# Changing a minibinder against a flavin reductase family protein

The target is a flavin reductase family protein from an unclassified Actinomyces.

Target sequence: MAISNSKTRTNVRLLRDALANFATGVTVVAYDHDGAPAGITVSSFTSVSLDPALVLVNLQKDSRAATNMDGKHFTINVLANDQLPLAMQFAGGGEQDVVVQWDHSGTAPRLADAHAYYTCRPWATYDGGDHLIVVGEVIDYHSDDESDPLVFHQSRFKEIC

Starting binder sequence: MEKAIEYLKKRMFSYYEGVDIEPLEDEEEPKLEAREVLEEMKEEGITSEDELAYFLDDIHFELLQGLSEEKSIIYMIYNAALLLKYLEEKQ

This is the structural model for those sequences.
């Protein structure tokens, strides 16, 4: 049998592409850092429990957020379909000079006009390999029935429609 | 490499603040992935700087969801270097 010169060229992103088929919303996790609001955009949100009310996000262990958010209240902001500039602002891309409208009335900063938000006190953090699994207990929340969420699917930002 | 890092600093300021323009060692995996990403750029018919910018933004976010921050930065430097070169040569 002739062995093809084919490669078993490892596609170094095969798993990432397969995982990208799971459509998600897009969130900005916001927290206070030295008296100023900070945030990070992630797609890794999951609801965990209703009693107690728990949610989670996964943060890269080497991110500023993983270090600076430790032990603090934080808000998970579910982005609306017209908030792509905010998604990019906190994901290291997009246009410069995007003006972020912060709300400081709760125990953690949050974005104005999000599709939904969940303000959390820290519950637990678990090792997730190169990420931390950060669990929060929801202490305040809101949703906007008049907007649609921003979606991430197959490595692209999309809308429901 | 220097042009790619300069581009990324300008566009993705917070992630590339403080990244040195030192010679990167020849990295096999990011180099291979960048070639695959270039083929996607060609298949999607991306031919303008604006289109490329959005394309790279999407890829960067996807990398950040899966890889560590450090690896995402390295992969993006290789992606930007190859794709910007390709776009420049087509103009």
């Amino acid at each position: 049998m002739a062995i093809s010169n084919s490669k078993t060229r490892t596609n170094v992103r095969l798993l990432r592409d397969a995982l990208a088929n799971f459509a998600t919303g897009v969130t900005v996790v916001a927290y206070d850092h030295d008296g100023a609001p900070a945030g990070i955009t992630v797609s890794s949100f999951t609801s965990v429990s209703l009693d107690p009310a728990l949610v989670l996000v996964n943060l890269q262990k080497d991110s500023r957020a993983a270090t600076n958010m430790d032990g603090k209240h934080f808000t998970i902001n579910v982005l609306a379909n017209d908030q792509l500039p905010l998604a990019m602002q906190f994901a290291g891309g997009g246009e410069q000079d995007v003006v972020v409208q912060w709300d400081h009335s709760g125990t953690a900063p949050r974005l104005a006009d999000a599709h939904a938000y969940y303000t959390c006190r820290p519950w637990a953090t678990y090792d997730g390999g190169d990420h931390l699994i950060v669990v929060g207990e929801v202490i305040d929340y809101h949703s906007d029935d008049e907007s649609d969420p921003l979606v991430f699917h197959q490595s692209r930002f999309k809308e429901i429609c | 490499m220097e042009k790619a890092i300069e581009y990324l600093k300008k566009r993705m300021f917070s992630y590339y603040e403080g990244v040195d323009i030192e010679p990167l060692e020849d990295e096999e995996e990011p180099k291979l992935e960048a070639r695959e990403v270039l083929e996607e750029m060609k298949e999607e018919g991306i031919t303008s700087e604006d289109e490329l910018a959005y394309f790279l933004d999407d890829i960067h976010f996807e990398l950040l969801q899966g890889l560590s921050e450090e690896k995402s930065i390295i992969y993006m430097i290789y992606n930007a270097a190859l794709l910007l070169k390709y776009l420049e040569e087509k103009q």

All structures and changes in binding described here are computed predictions, not laboratory measurements.

## 1. L to Y at position 64

What happens when L changes to the larger, aromatic Y at position 64, in the binder's third helix?

Result: The variant scores far below the starting design. The backbone of L64 hydrogen-bonds to target Q60, whereas with Y the binder cannot be placed reliably. The ring may be too bulky for this spot. The start remains the working design.

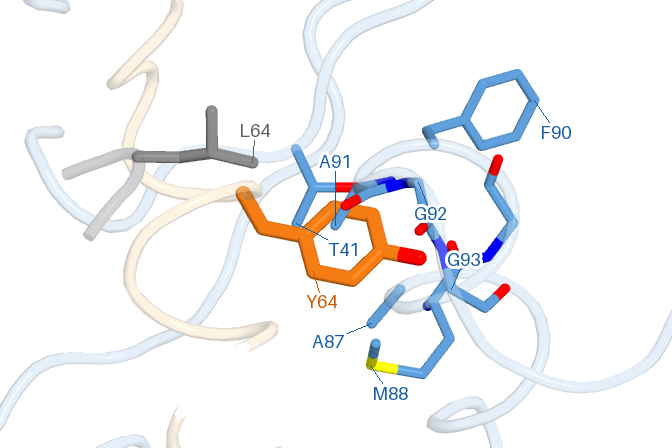
L to Y at position 64, overlaid on the earlier pose, with the old side chain gray, the new one orange and target residues, including T41, M88 and A91, blue. These views use one predicted model apiece and draw its polar contacts as dashes; a bond that most other predictions lack is treated as absent in the text.

## 2. L to S at position 64

How does a small, polar side chain fare in the same place, with L to S at position 64?

Result: The modelled interaction gets much weaker, and L stays. Serine could offer target Q60 the same backbone hydrogen bond, yet no dependable complex emerges. Taken with the tyrosine variant, this suggests that leucine's size and hydrophobic shape matter, perhaps for seating the helix.

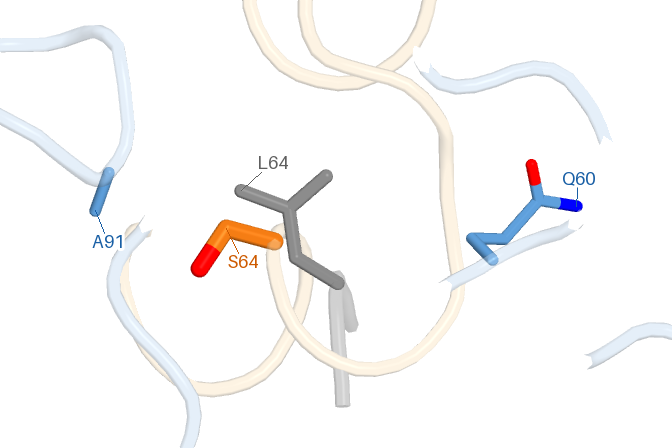
L to S at position 64, with target Q60 and A91.

## 3. F to K at position 61

What does F to K at position 61 do, trading a ring on the third helix for a flexible, positive side chain?

Result: It is predicted to weaken binding greatly and is dropped. F61 lies against target T41, V42, S43, A91, F152 and F157, while the lysine variant's placement is uncertain. A charge is probably costly to bury in this largely nonpolar patch.

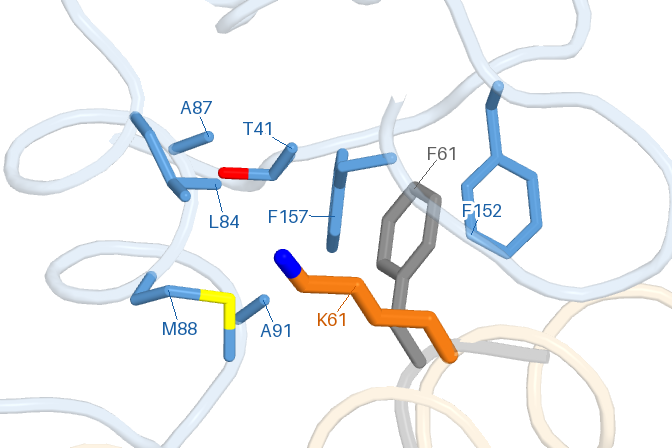
F to K at position 61, overlaid on the earlier pose near target T41, A91, F152 and F157.

## 4. L to I at position 67

Does an isomer make a difference, with L to I at position 67, in the loop after the third helix?

Result: This variant underperforms in silico by a wide margin, so L is retained. L67 touches target R16 and hydrogen-bonds through its backbone to target Q60. With I, there is no trustworthy arrangement to inspect. Isoleucine branches closer to the backbone, which may disturb the loop's shape.

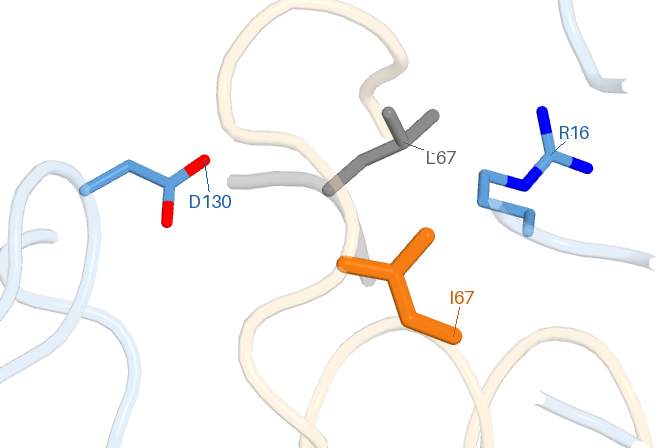
L to I at position 67, overlaid on the earlier pose beside target R16 and D130.

## 5. F to S at position 61

Back on the third helix, what follows from F to S at position 61, which shrinks the side chain without adding charge?

Result: The change is computed to be strongly unfavorable, and F stays. The ring that meets target V42, F152, F157 and their neighbors is gone, and the binder finds no well-defined position. Since both K and S fare badly, the likely common cause is the loss of a large hydrophobic surface.

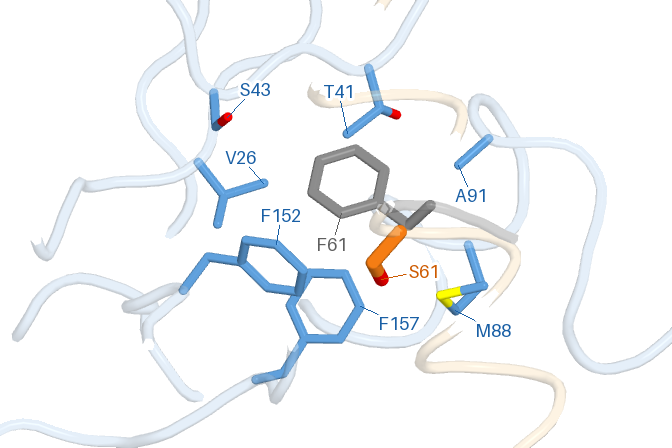
F to S at position 61, overlaid on the earlier pose among target T41, S43, F152 and F157.

## 6. F to P at position 13

How does the binder respond to F to P at position 13, in the loop after its first helix?

Result: The variant outperforms the start in silico and becomes the working design. Neither F13 nor P13 keeps a consistent contact with the target here, although binder D57 now rests against target G93. Proline restricts the backbone, so it may help indirectly by holding the loop in a suitable shape.

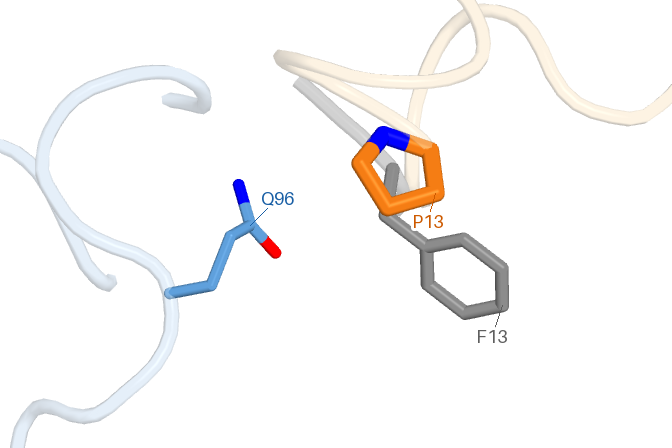
F to P at position 13, with target Q96.

## 7. G to Q at position 66

With P13 in place, what comes of G to Q at position 66, at the end of the third helix?

Result: This change is predicted to strengthen binding and is carried forward. G66 only grazes target D130 and H131. Q66 lies along target R16 and hydrogen-bonds to both its side chain and its backbone. Elsewhere, binder D57 loses its contacts with target G93 and G94, and binder H60 its hydrogen bond to the backbone of target A91. The new amide's bonds plausibly outweigh those losses, and glutamine also generally suits a helix better than glycine.

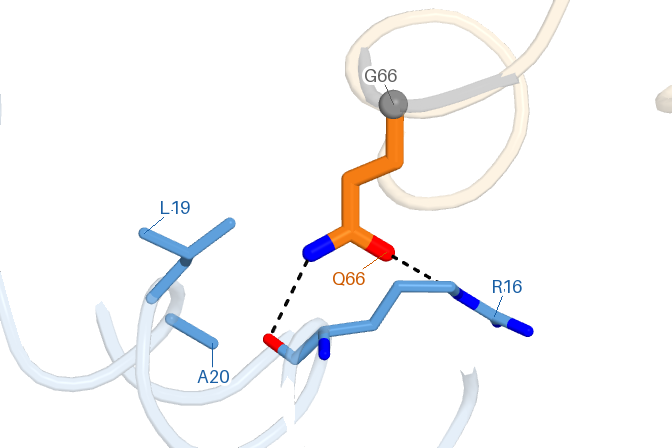
G to Q at position 66, with target R16, L19 and A20.

## 8. F to Y at position 55

Does adding a hydroxyl group matter, through F to Y at position 55 in the third helix?

Result: The variant scores about level with the working design, which keeps F. Either ring leans on target R156, and the hydroxyl gains no partner on the target. A new contact between binder D58 and target F157 brings no evident benefit.

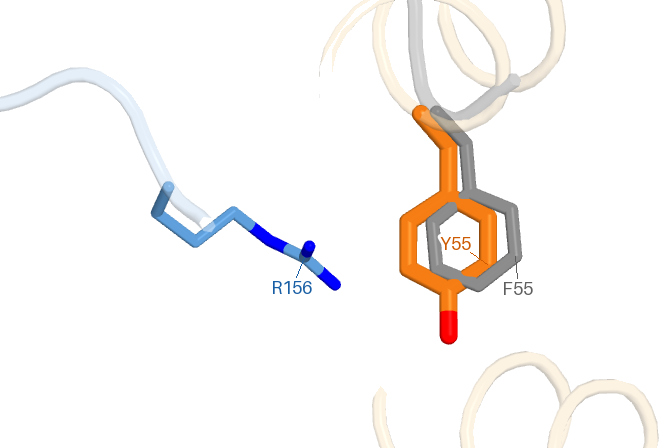
F to Y at position 55, with target R156.

## 9. L to D at position 67

What does a negative charge do in the loop after the third helix, with L to D at position 67?

Result: The modelled interaction gets weaker, and the change is set aside. D67 keeps leucine's backbone hydrogen bond to target Q60 and adds a salt bridge to target R16. Some new packing appears nearby, but binder Q66 loses its hydrogen bonds to that arginine, and binder S14 its bond to target R64. The aspartate may be competing with Q66 for the same partner.

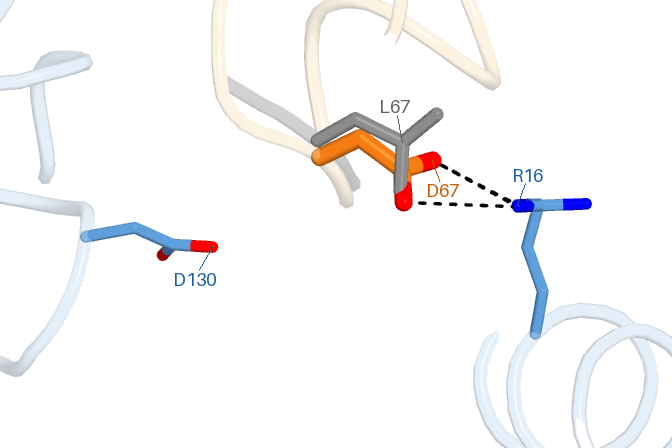
L to D at position 67, with target R16 and D130.

## 10. L to Q at position 67

And what of a neutral polar residue in this loop, L to Q at position 67?

Result: It scores below the working design, so L stays again. Q67 preserves the backbone bond to target Q60 and both touches and hydrogen-bonds to target R16, while binder Q66 loses its bond to that side chain. Competition could account for D and Q, but the isoleucine variant suggests that leucine's particular shape matters too.

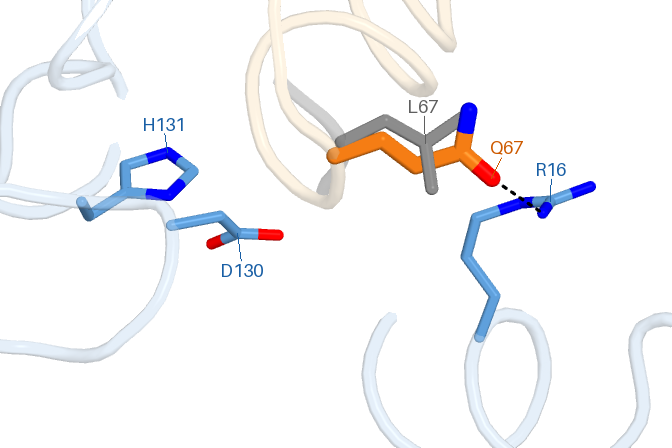
L to Q at position 67, with target R16, D130 and H131.

## 11. E to A at position 29

What is the effect of removing a charge from the second helix, with E to A at position 29?

Result: Predicted binding is essentially unchanged, and E is kept. Neither residue has a lasting contact with the target, which probably explains the indifference.

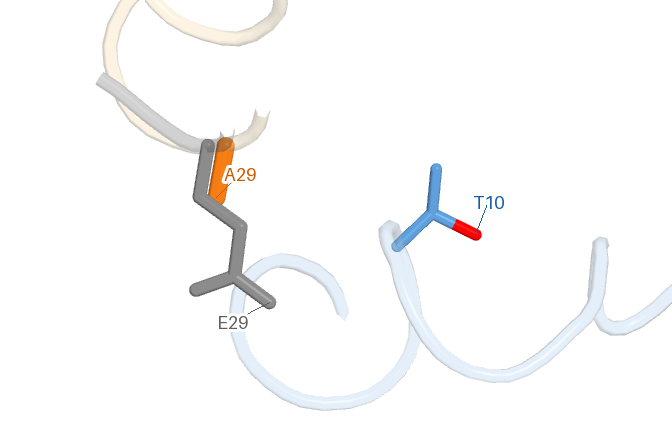
E to A at position 29, with target T10.

## 12. E to L at position 62

How does E to L at position 62 fare, replacing an acid on the third helix with a hydrophobic residue?

Result: The change is computed to be unfavorable and is not adopted. Like E62, L62 sits against target F152 and S155, and binder D58 even gains a salt bridge to target R156. These contacts do not explain the decline.

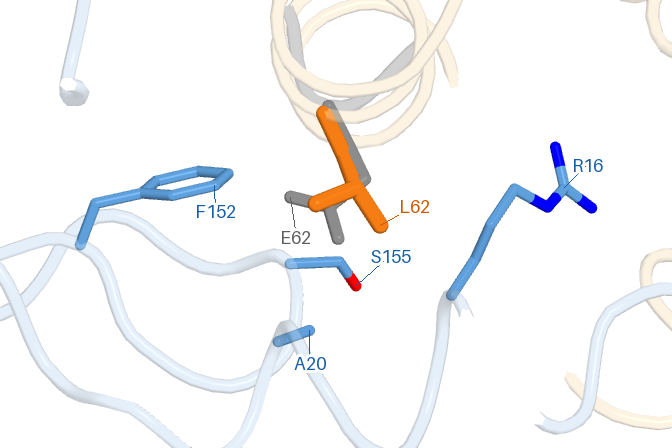
E to L at position 62, with target R16, A20, F152 and S155.

## 13. E to S at position 70

In the fourth helix, what happens with E to S at position 70?

Result: The modelled interaction holds about steady, and the working design keeps E. The backbone of E70 hydrogen-bonds to target D62, with the two negative charges close together. S70 retains that bond, removes the like-charge pairing and adds a side-chain hydrogen bond to the same aspartate. The shared backbone contact may be what counts here.

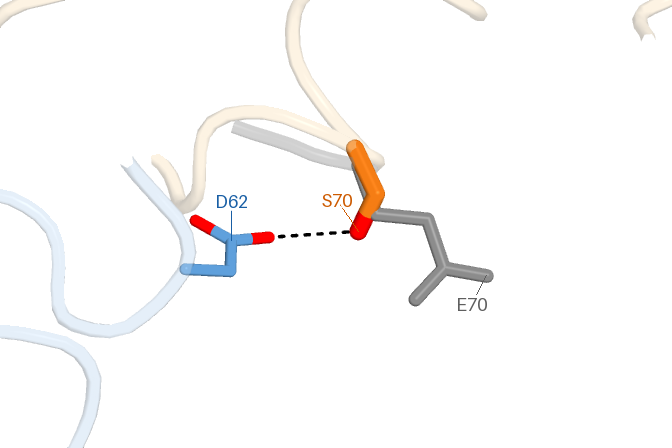
E to S at position 70, with target D62.

## 14. E to R at position 62

What does reversing a charge on the third helix do, through E to R at position 62?

Result: The variant underperforms in silico, leaving E in place. R62 still touches target S155 but loses glutamate's contact with target F152, and brings its positive charge near target R13 and R16. Among other shifts, binder Q65 loses its backbone hydrogen bond to target H131. Repulsion may contribute, but since neutral leucine also scores lower, the broader inference is that an acid suits these positive surroundings.

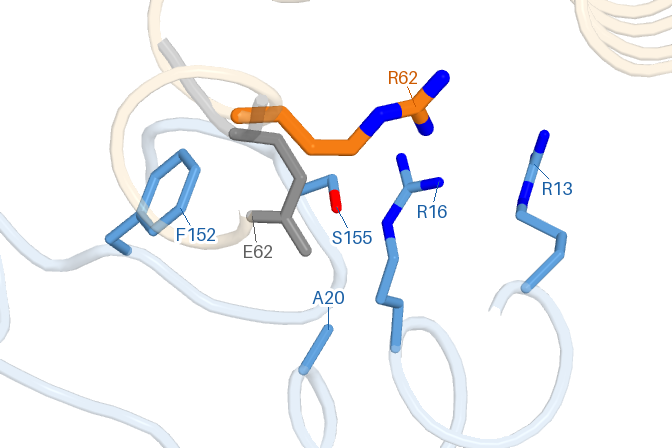
E to R at position 62, with target R13, R16, F152 and S155.

## 15. M to Y at position 12

What follows from M to Y at position 12, which puts an aromatic ring beside P13 in the binder's loop?

Result: The variant scores above the working design and replaces it. Y12 rests on target G92, as M12 does. Binder P13 gains contact with target G93, and binder D58 and H60 gain hydrogen bonds to the backbones of target F157 and A91, respectively, while binder F61 loses contact with that alanine. A flat ring may settle well on the target's glycine-rich loop and adjust the wider fit.

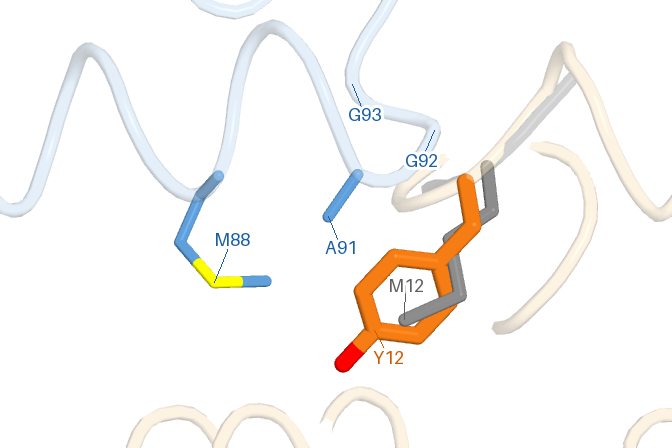
M to Y at position 12, with target M88, A91, G92 and G93.

## What the predictions favor

The best design combines F to P at position 13, G to Q at position 66 and M to Y at position 12. It scores far above the start, and its interface is predicted with confidence.

Final binder sequence: MEKAIEYLKKRYPSYYEGVDIEPLEDEEEPKLEAREVLEEMKEEGITSEDELAYFLDDIHFELLQQLSEEKSIIYMIYNAALLLKYLEEKQ

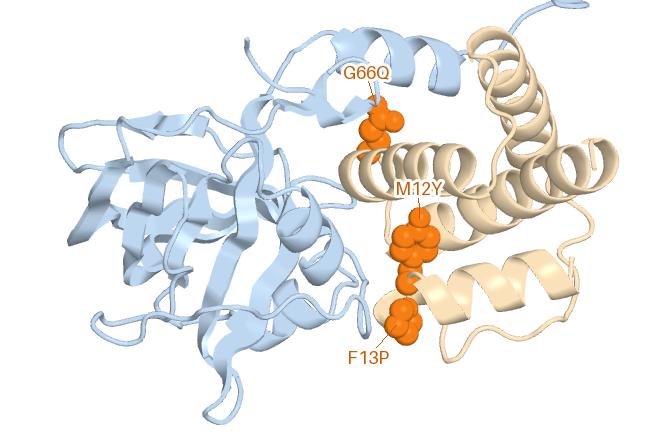
The whole final complex, with the target pale blue, the binder pale orange and the changed side chains Y12, P13 and Q66 as orange spheres.

The binder's third helix and the following loop carry the modelled interface. The predictions favor a large hydrophobic ring, F, at position 61 against target V42, F152 and F157, and leucine at 64 and 67. They also favor an amide at 66 that hydrogen-bonds to target R16, and an acid at 62. Beside the target's glycine-rich loop, they prefer aromatic Y at 12 and rigid P at 13.

Around this center, binder E33, E36, E40 and E44 form salt bridges with target R13, R16 or R156, although no variant tests them. Binder positions 29, 55 and 70 each tolerate the one change tried.

The predictions argue against K or S at binder position 61, Y or S at 64, and L or R at 62. At 67, they disfavor even isoleucine, as well as polar residues that gain a bond to target R16 while binder Q66 loses one.